Changing a nanobody against an integrating conjugative element protein

The target was an integrating conjugative element protein from Pseudomonadota: MLVITDSRHPVKTMGGERLIELDEAYRIEAELSAELPAEPEQATVLVKRRLNSGGTDLQRRIASAYQGVTDAWSLGITSIPAVVVDQRYVVYGEPDVARAVARIEQHRRAQP

The starting nanobody, numbered sequentially along its chain, was: EVQLLESGGGLVQPGGSLRLSCAASGFTLSNYEMSWVRQAPGKGPEWVSGIGVSDAHTYYADSVQGRFTISRDNSKNTLYLQMNSLRAEDTAVYYCARFTLVVDIRRDTTGVYDSRGQGTLVTVSS

Structure prediction before any mutation:
């Protein structure tokens, strides 16, 4: 189960969901770009140093952020918050994840 | 009209190399973050690599770190992925994708891919 949102659309979680924040990639880029020198070669050295000093935790954070954007895109997500079950059923605009899941289950039971 | 055209895929033996190209038209490549995403048969899409508006910002998934290199040639409006030390698990259709931040003056900034090409197939098999 996926919950797709960003830092400005908080959701009430129910536990066990994967949370995707679509602005995380932007926040990482901003952190890496903070106070860069004007000279492009010097800026490149500093960004690469920051990437290296962040270690495996930063690498995982980056990969997770961009994979989240990829998953949202693959699923055709057009609005947030979005609750996705079985990579197939979506509820938009319901920040209470348990309620969104209940609506999906009600819809599934109503299908022939 | 925005278009992305991937090429350079093919059949290669484990340990081999390929260079993928993504020719962009309808926009200036250097104004956008770009990503490579791959999809193996029967699996969900996997983000592989990204490059920021500044070429200093290159990122890689753990599965390809040290083996793949993303780059672009702004004079040719083309994105590249150099793939070395290829493994069977790298077999997939590879897509390039344009990353865009959606800014609504009354809402938040959200990262999305707004374009991709048709993909190019990479098969790694002995």
């Amino acid at each position: 189960m996926l919950v797709i949102t960003d830092s400005r659309h908080p959701v009430k979680t129910m536990g066990g969901e994967r949370l995707i924040e679509l602005d995380e990639a932007y926040r990482i880029e901003a952190e890496l770009s903070a106070e860069l020198p004007a000279e492009p070669e010097q800026a490149t050295v500093l960004v690469k140093r920051r990437l290296n000093s962040g270690g495996t935790d930063l690498q995982r954070r980056i990969a997770s952020a961009y994979q989240g954007v990829t998953d949202a895109w693959s699923l055709g997500i057009t609005s947030i918050p979005a609750v996705v079950v079985d990579q197939r059923y979506v509820v938009y605009g319901e920040p209470d994840v348990a309620r969104a899941v209940a609506r999906i289950e009600q819809h599934r039971r109503a299908q022939p | 009209e925005v278009q992305l055209l991937e090429s350079g895929g093919g059949l290669v033996q484990p340990g081999g190399s390929l260079r993928l190209s993504c020719a962009a038209s309808g926009f200036t490549l250097s104004n956008y973050e770009m990503s490579w995403v791959r999809q193996a048969p029967g699996k969900g899409p996997e983000w592989v690599s990204g490059i920021g508006v500044s070429d200093a910002h290159t990122y890689y998934a753990d599965s390809v770190q040290g083996r793949f290199t993303i780059s672009r040639d702004n004079s040719k409006n083309t994105l590249y992925l150099q793939m070395n030390s290829l493994r069977a698990e790298d077999t997939a259709v590879y897509y390039c994708a344009r990353f865009t931040l959606v800014v609504d003056i009354r809402r938040d900034t959200t990262g999305v891919y707004d374009s991709r090409g048709q993909g190019t197939l990479v098969t790694v098999s002995s």

All structures and binding effects described here were predicted by computation, and none was measured in a laboratory.

Trial 1 made the changes Y59I/Y113I in the binder. Y59, in CDR2, had hydrogen-bonded to target E29 and lain against L32, L51, I62 and Y66. Y113, in CDR3, had touched target V69, T70 and W73, with a hydrogen bond to T70. In this variant, predicted recognition of the target was poorer than in the starting design. No reliable pose emerged, so the loss could not be traced to either position.

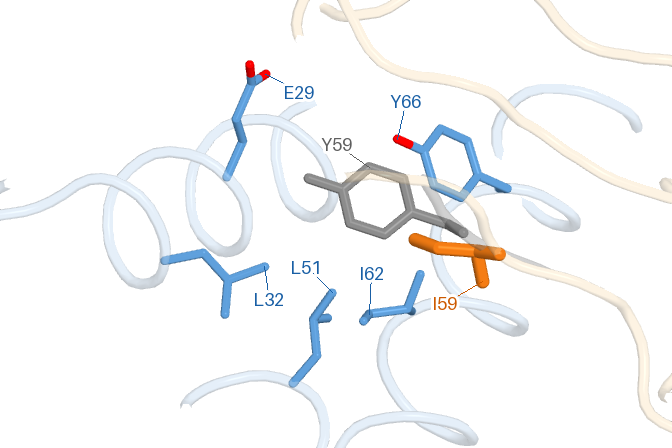
Y59I beside target E29, L32, L51, I62 and Y66, with the old side chain gray, the new one orange and target residues blue. Only one of the repeated predictions is pictured each time, with dashes for its possible hydrogen bonds; some don't hold up in repeat predictions, and the text doesn't count them.

Trial 2 tried Y59E/G111R, replacing the same tyrosine and a CDR3 glycine whose backbone had hydrogen-bonded to that of target L22. The computed effect on binding was strongly negative, and the pose was again uncertain. A glutamate near target E29 and several hydrophobic residues was plausibly costly, though the arginine may have contributed.

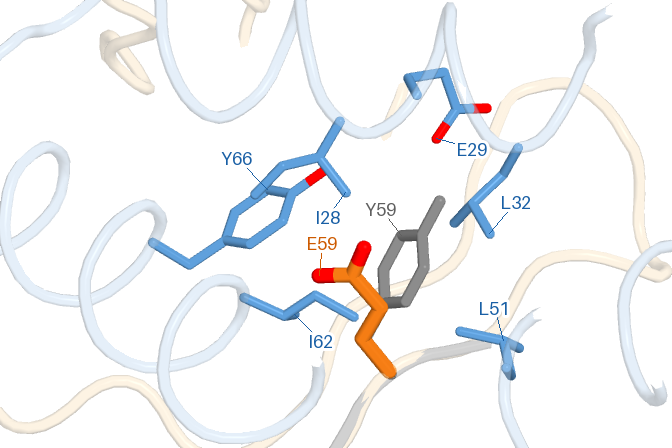
Y59E, laid onto the earlier pose, near target E29, L32, I62 and Y66.

Trial 3 introduced H57S/L101Y/D114W. In CDR2, H57 had touched target E29, L32 and V47 and hydrogen-bonded to S33. In CDR3, L101 had rested on target Y26, while D114 had no consistent partner. With these changes, binding was expected to weaken. The binder could not be placed with confidence, leaving the cause unresolved.

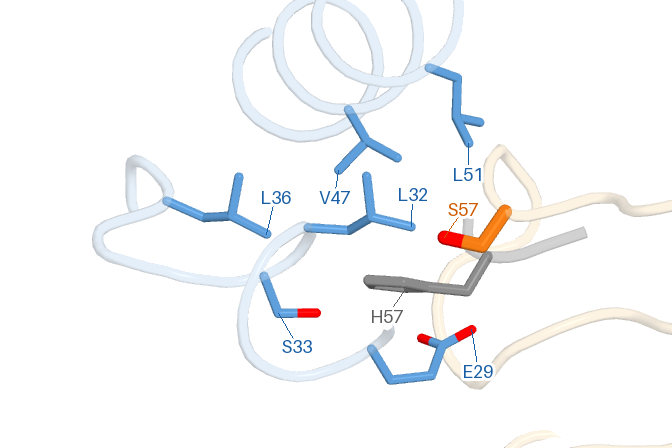
H57S near target E29, L32, S33 and V47.

Trial 4 combined Y59I/F99L, removing the tyrosine ring along with a CDR3 ring that had contacted target A25, Y66 and V69. According to the prediction, this made the binder much worse at holding the target. There was no dependable pose to inspect, but two smaller side chains may have left hydrophobic surface poorly covered.

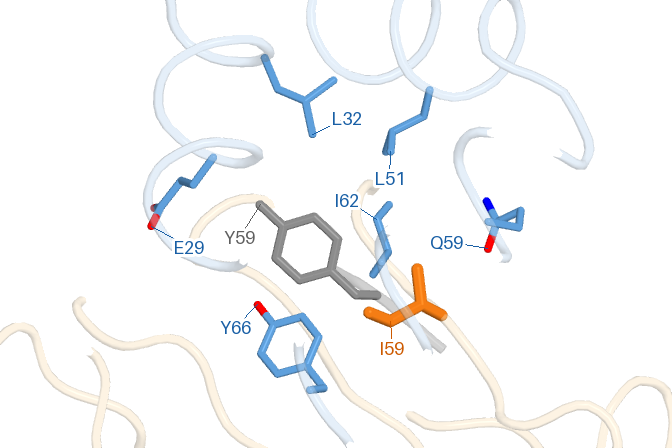
Y59I among target L32, L51, I62 and Y66.

Trial 5 made Y113N alone, replacing the ring that had lain across target V69, T70 and W73. The modelled interface became stronger, and this variant replaced the start as the best design so far. N113 only grazed target W73, but binder D62 gained a hydrogen bond to target Q59, and binder A97 and F99 reached target W73 and T70, respectively. Some contacts disappeared, including the hydrogen bond from binder Y59 to target E29. Removing the bulky ring perhaps let the binder settle more favorably overall.

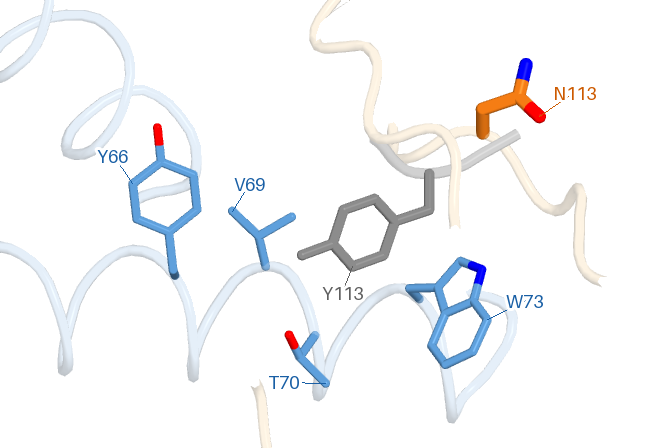
Y113N beside target V69, T70 and W73.

Trial 6 added D114I, at a binder aspartate that now just brushed target W73. The target was predicted to find this binder a tighter partner, and the change was kept. I114 packed against that tryptophan, and binder T109 gained a hydrogen bond to target S79. A hydrophobic side chain probably suited the indole ring better than a carboxylate, which is costly to remove from water.

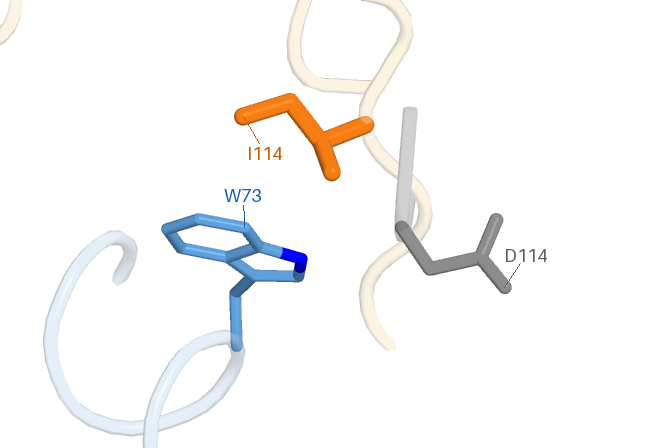
D114I next to target W73.

Trial 7 tested F99N/L101F/T109N in CDR3. F99 had touched target V69 and T70, L101 had touched target L22 and D23, and T109 had hydrogen-bonded to target S79 and the I80 backbone. Predicted recognition was poorer than in the best design so far. N99 retained only target V69, F101 lay on target D23 and Y26, and N109 had no lasting contact. Lost packing and lost hydrogen bonds were both plausible causes.

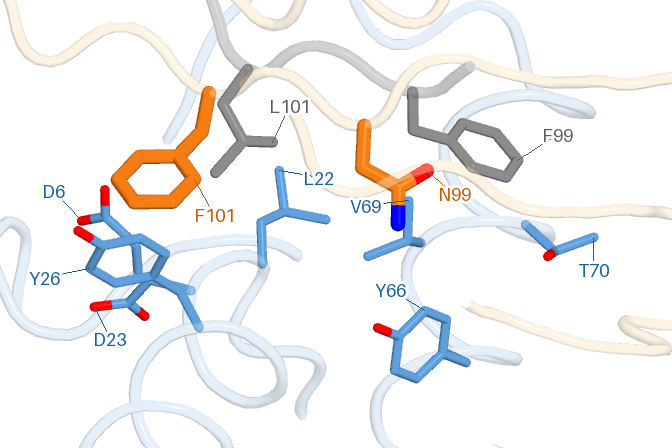
L101F and F99N near target L22, D23, Y26, V69 and T70.

Trial 8 made V112P in CDR3, where the valine had sat against target L22 and V69. The computed effect on binding was negative. The proline instead met target A72, W73 and I77, while binder L101 lost target L22 and binder E33 lost a hydrogen bond to target Y66. Proline restricts the backbone and may have shifted this version of the loop unfavorably.

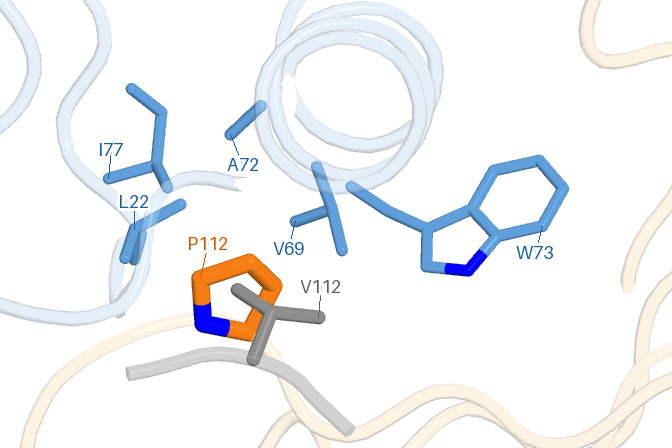
V112P among target L22, V69, A72, W73 and I77.

Trial 9 paired A56L/D108S. A56, in CDR2, had nestled against target T44 and V47, and D108, in CDR3, had held target H9 through side-chain and backbone hydrogen bonds. Binding was expected to weaken greatly. L56 contacted target A43 and T44, S108 had no steady partner, and binder T109 lost its bonds to target S79 and I80. A loosened CDR3 anchor seemed a likely cause, although the leucine's bulk could not be excluded.

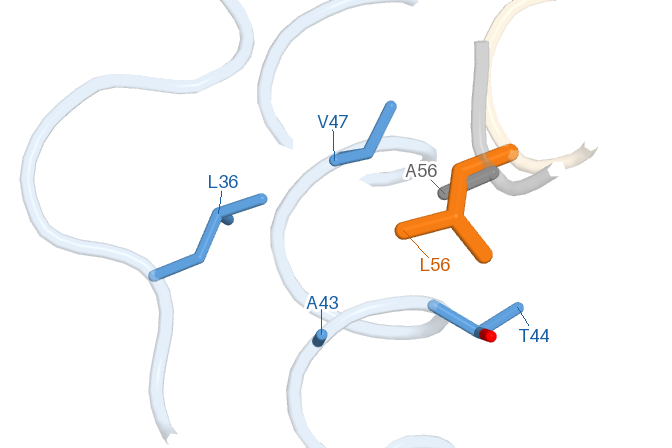
A56L near target A43, T44 and V47.

Trial 10 tried T110M. This CDR3 threonine had hydrogen-bonded to target D6 and leaned on I80. According to the prediction, the change made the binder worse at holding the target. M110 only skimmed target T78 and S79, and binder T109 lost its bond to S79. The longer side chain, lacking a hydroxyl, apparently could not fill the threonine's role.

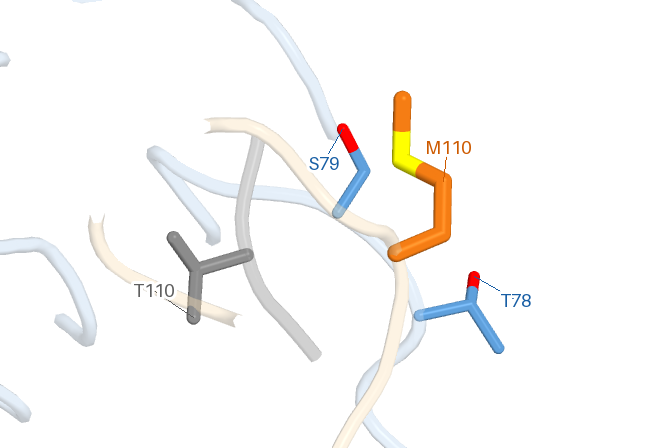
T110M near target T78 and S79, with the old binder laid onto the new pose.

Trial 11 made T110D, replacing the same partner of target D6 and I80. The modelled interface became much weaker. D110 made only slight contact with target I77 and T78, and binder D108 lost its hydrogen bonds to target H9. Repulsion from target D6 may explain why an acid cost more than methionine had.

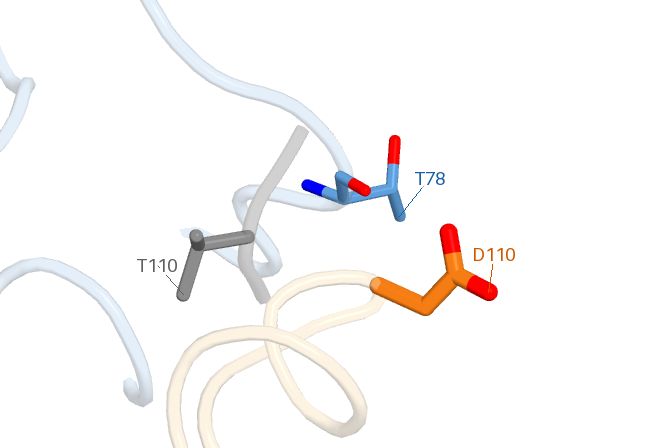
T110D near target T78, with the old binder laid onto the new pose.

Trial 12 tested Y59L, where the tyrosine had covered target L32, L51, I62 and Y66. The target was predicted to find this binder a looser partner. L59 reached only I62 and Y66 of that patch, suggesting that hydrophobic character was not enough without the reach of a ring.

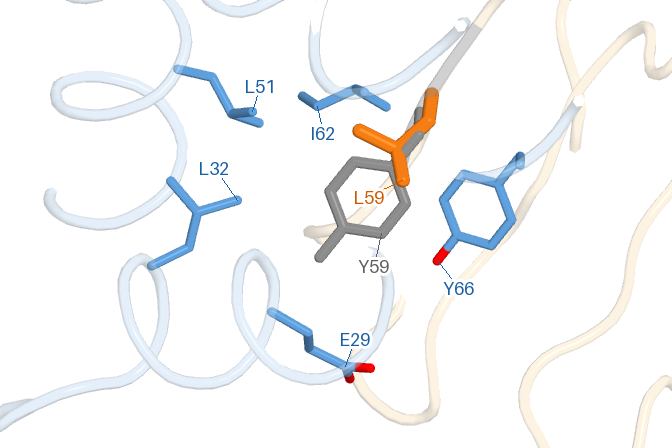
Y59L facing target L32, L51, I62 and Y66.

Trial 13 combined G111K/V112P. Binder G111 by then had no regular contact, and V112 still touched target L22 and V69. Predicted recognition improved over the best design so far, and both changes were carried forward. K111 lay against target T78, and P112 against target A72 and W73. Because the proline alone had been unfavorable in the same background, the lysine evidently made the difference, perhaps through its new contact or by replacing a flexible glycine. Whether it needed the proline was not tested.

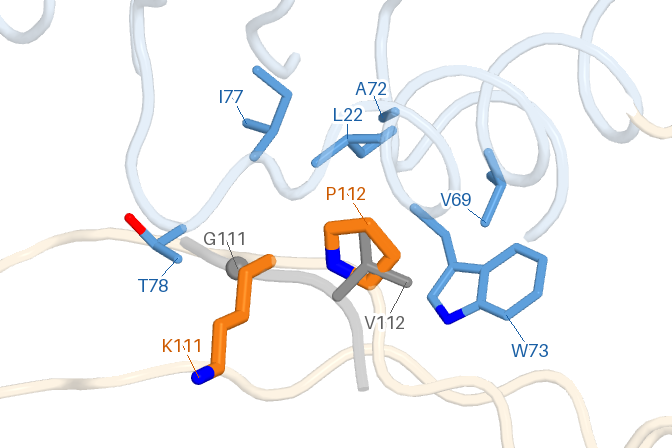
V112P and G111K near target L22, A72, W73 and T78.

Trial 14 introduced E33A/H57A/R106E. E33, in CDR1, had hydrogen-bonded to target Y66 but sat near the like charge of target E29. H57 had contacted target E29, L32, S33 and V47, while R106, in CDR3, had no stable partner. The computed effect on binding was positive, and all three changes were kept. Both alanines touched the target only lightly, and E106 remained unengaged. Binder A56 and Y59 reached target K48 and E29, respectively, and the binder T58 backbone bonded to target Q59. Less repulsion and less bulk may have allowed a closer fit, but no single change could be credited.

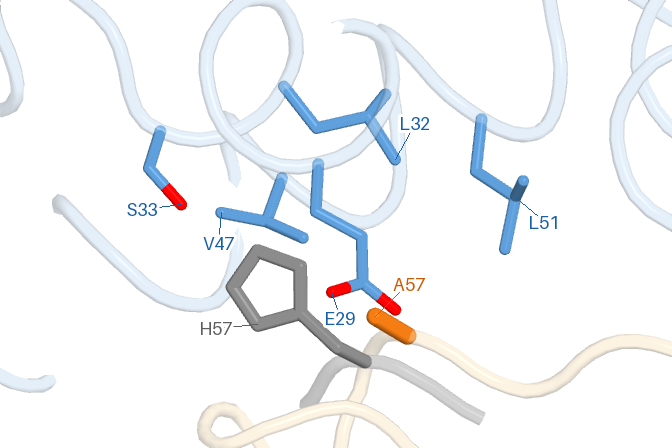
H57A near target E29, L32, S33, V47 and L51.

Trial 15 made Y59F, taking the hydroxyl from a ring that now lay on target E29, L32, L51 and I62. Binding was expected to stay about the same, and the tyrosine was retained. F59 kept the same partners, suggesting that the ring did the work in this background.

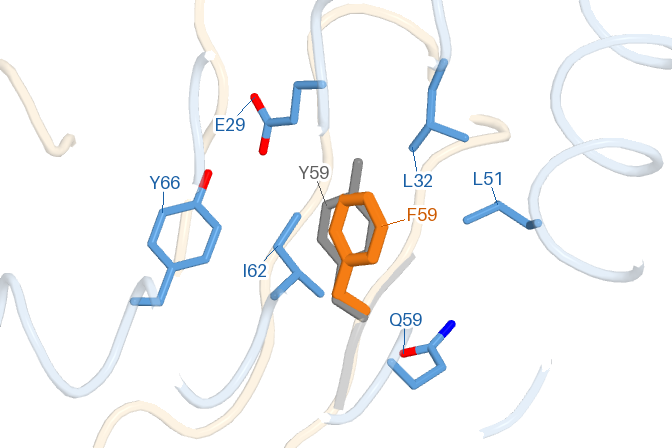
Y59F against target E29, L32, L51 and I62.

Trial 16 tried G52R, at a CDR2 glycine that had scarcely reached target E29. According to the prediction, this made the binder worse at holding the target. R52 formed a salt bridge with target E29 and a hydrogen bond to S33, yet binder A56 lost target K48, and binder T58 and Y60 lost their backbone bonds to target Q59. Making room for the arginine probably cost more than the charge pair returned.

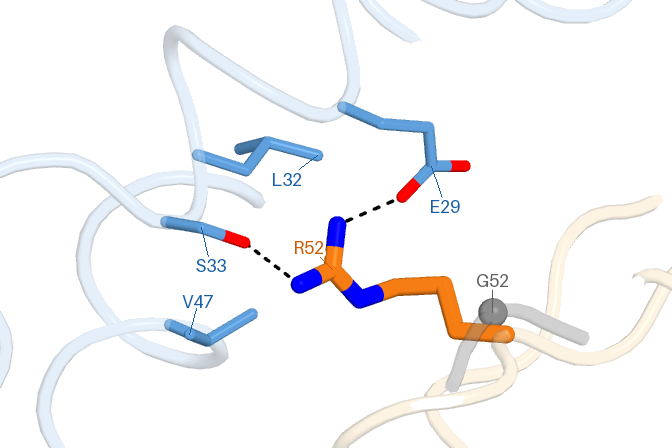
G52R near target E29, L32, S33 and V47.

Trial 17 paired P112G/I114L. The binder's proline had touched target L22, A72 and W73, and its isoleucine had also touched W73. The modelled interface became weaker. L114 still met that tryptophan, but G112 merely brushed target L22, and the backbone bonds to target Q59 were lost. Losing the proline's packing and rigidity was a plausible reason, though neither change was tested alone.

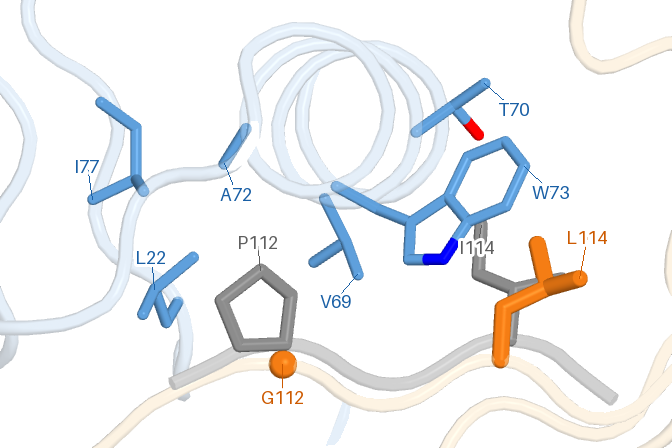
P112G and I114L near target L22, A72 and W73.

Trial 18 made I114Y, replacing the isoleucine that rested on target W73. The target was predicted to find this binder a looser partner. Y114 contacted target A72 and W73 and hydrogen-bonded to the I77 backbone, but binder T58 and Y60 let go of target Q59, and binder F99 lost target Y66. The larger ring may have tilted the binder, trading distant contacts for local ones.

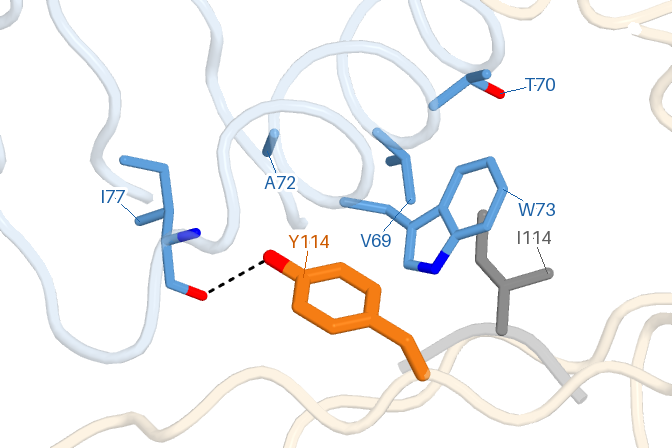
I114Y beside target A72, W73 and I77.

The best design overall came from trial 14 and carried E33A/H57A/R106E/G111K/V112P/Y113N/I114 in place of the starting residues, the last through D114I. Its interface was modelled with confidence, and its predicted binding was far better than that of the start.

Its sequence was: EVQLLESGGGLVQPGGSLRLSCAASGFTLSNYAMSWVRQAPGKGPEWVSGIGVSDAATYYADSVQGRFTISRDNSKNTLYLQMNSLRAEDTAVYYCARFTLVVDIERDTTKPNISRGQGTLVTVSS

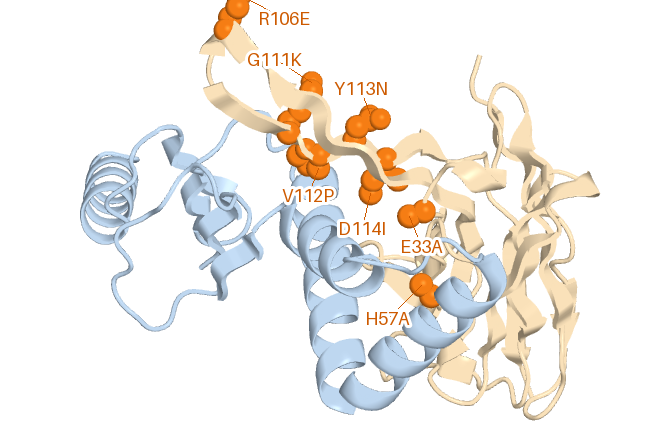
The whole final complex, with the target pale blue, the binder pale orange and side chains that differ from the start as orange spheres.

Against the target's helices, the predictions favored an aromatic ring, tyrosine or phenylalanine, at binder position 59 to cover target L32, L51 and I62. Around target W73 they favored compact binder residues: asparagine over tyrosine at 113, isoleucine over aspartate or tyrosine at 114, and proline at 112 when accompanied by K111. Binder F99 covered target Y66, V69 and T70, and binder A56 fitted against target T44 and V47, though both were changed only in combinations. Framework residues P45, W47 and R116 also supported the interface but were never varied.

Against the target's loops, the predictions favored keeping short polar side chains: binder D108 for target R8 and H9, T109 for target S79 and I80, and T110 for target D6, with the clearest evidence for T110. They disfavored methionine or aspartate at 110 and suggested avoiding acids near target D6 or E29. They also favored small residues at binder 52 and, less certainly, 33 and 57. Bulky replacements that gained local contacts while giving up the backbone hydrogen bonds to target Q59 were predicted to bind less well.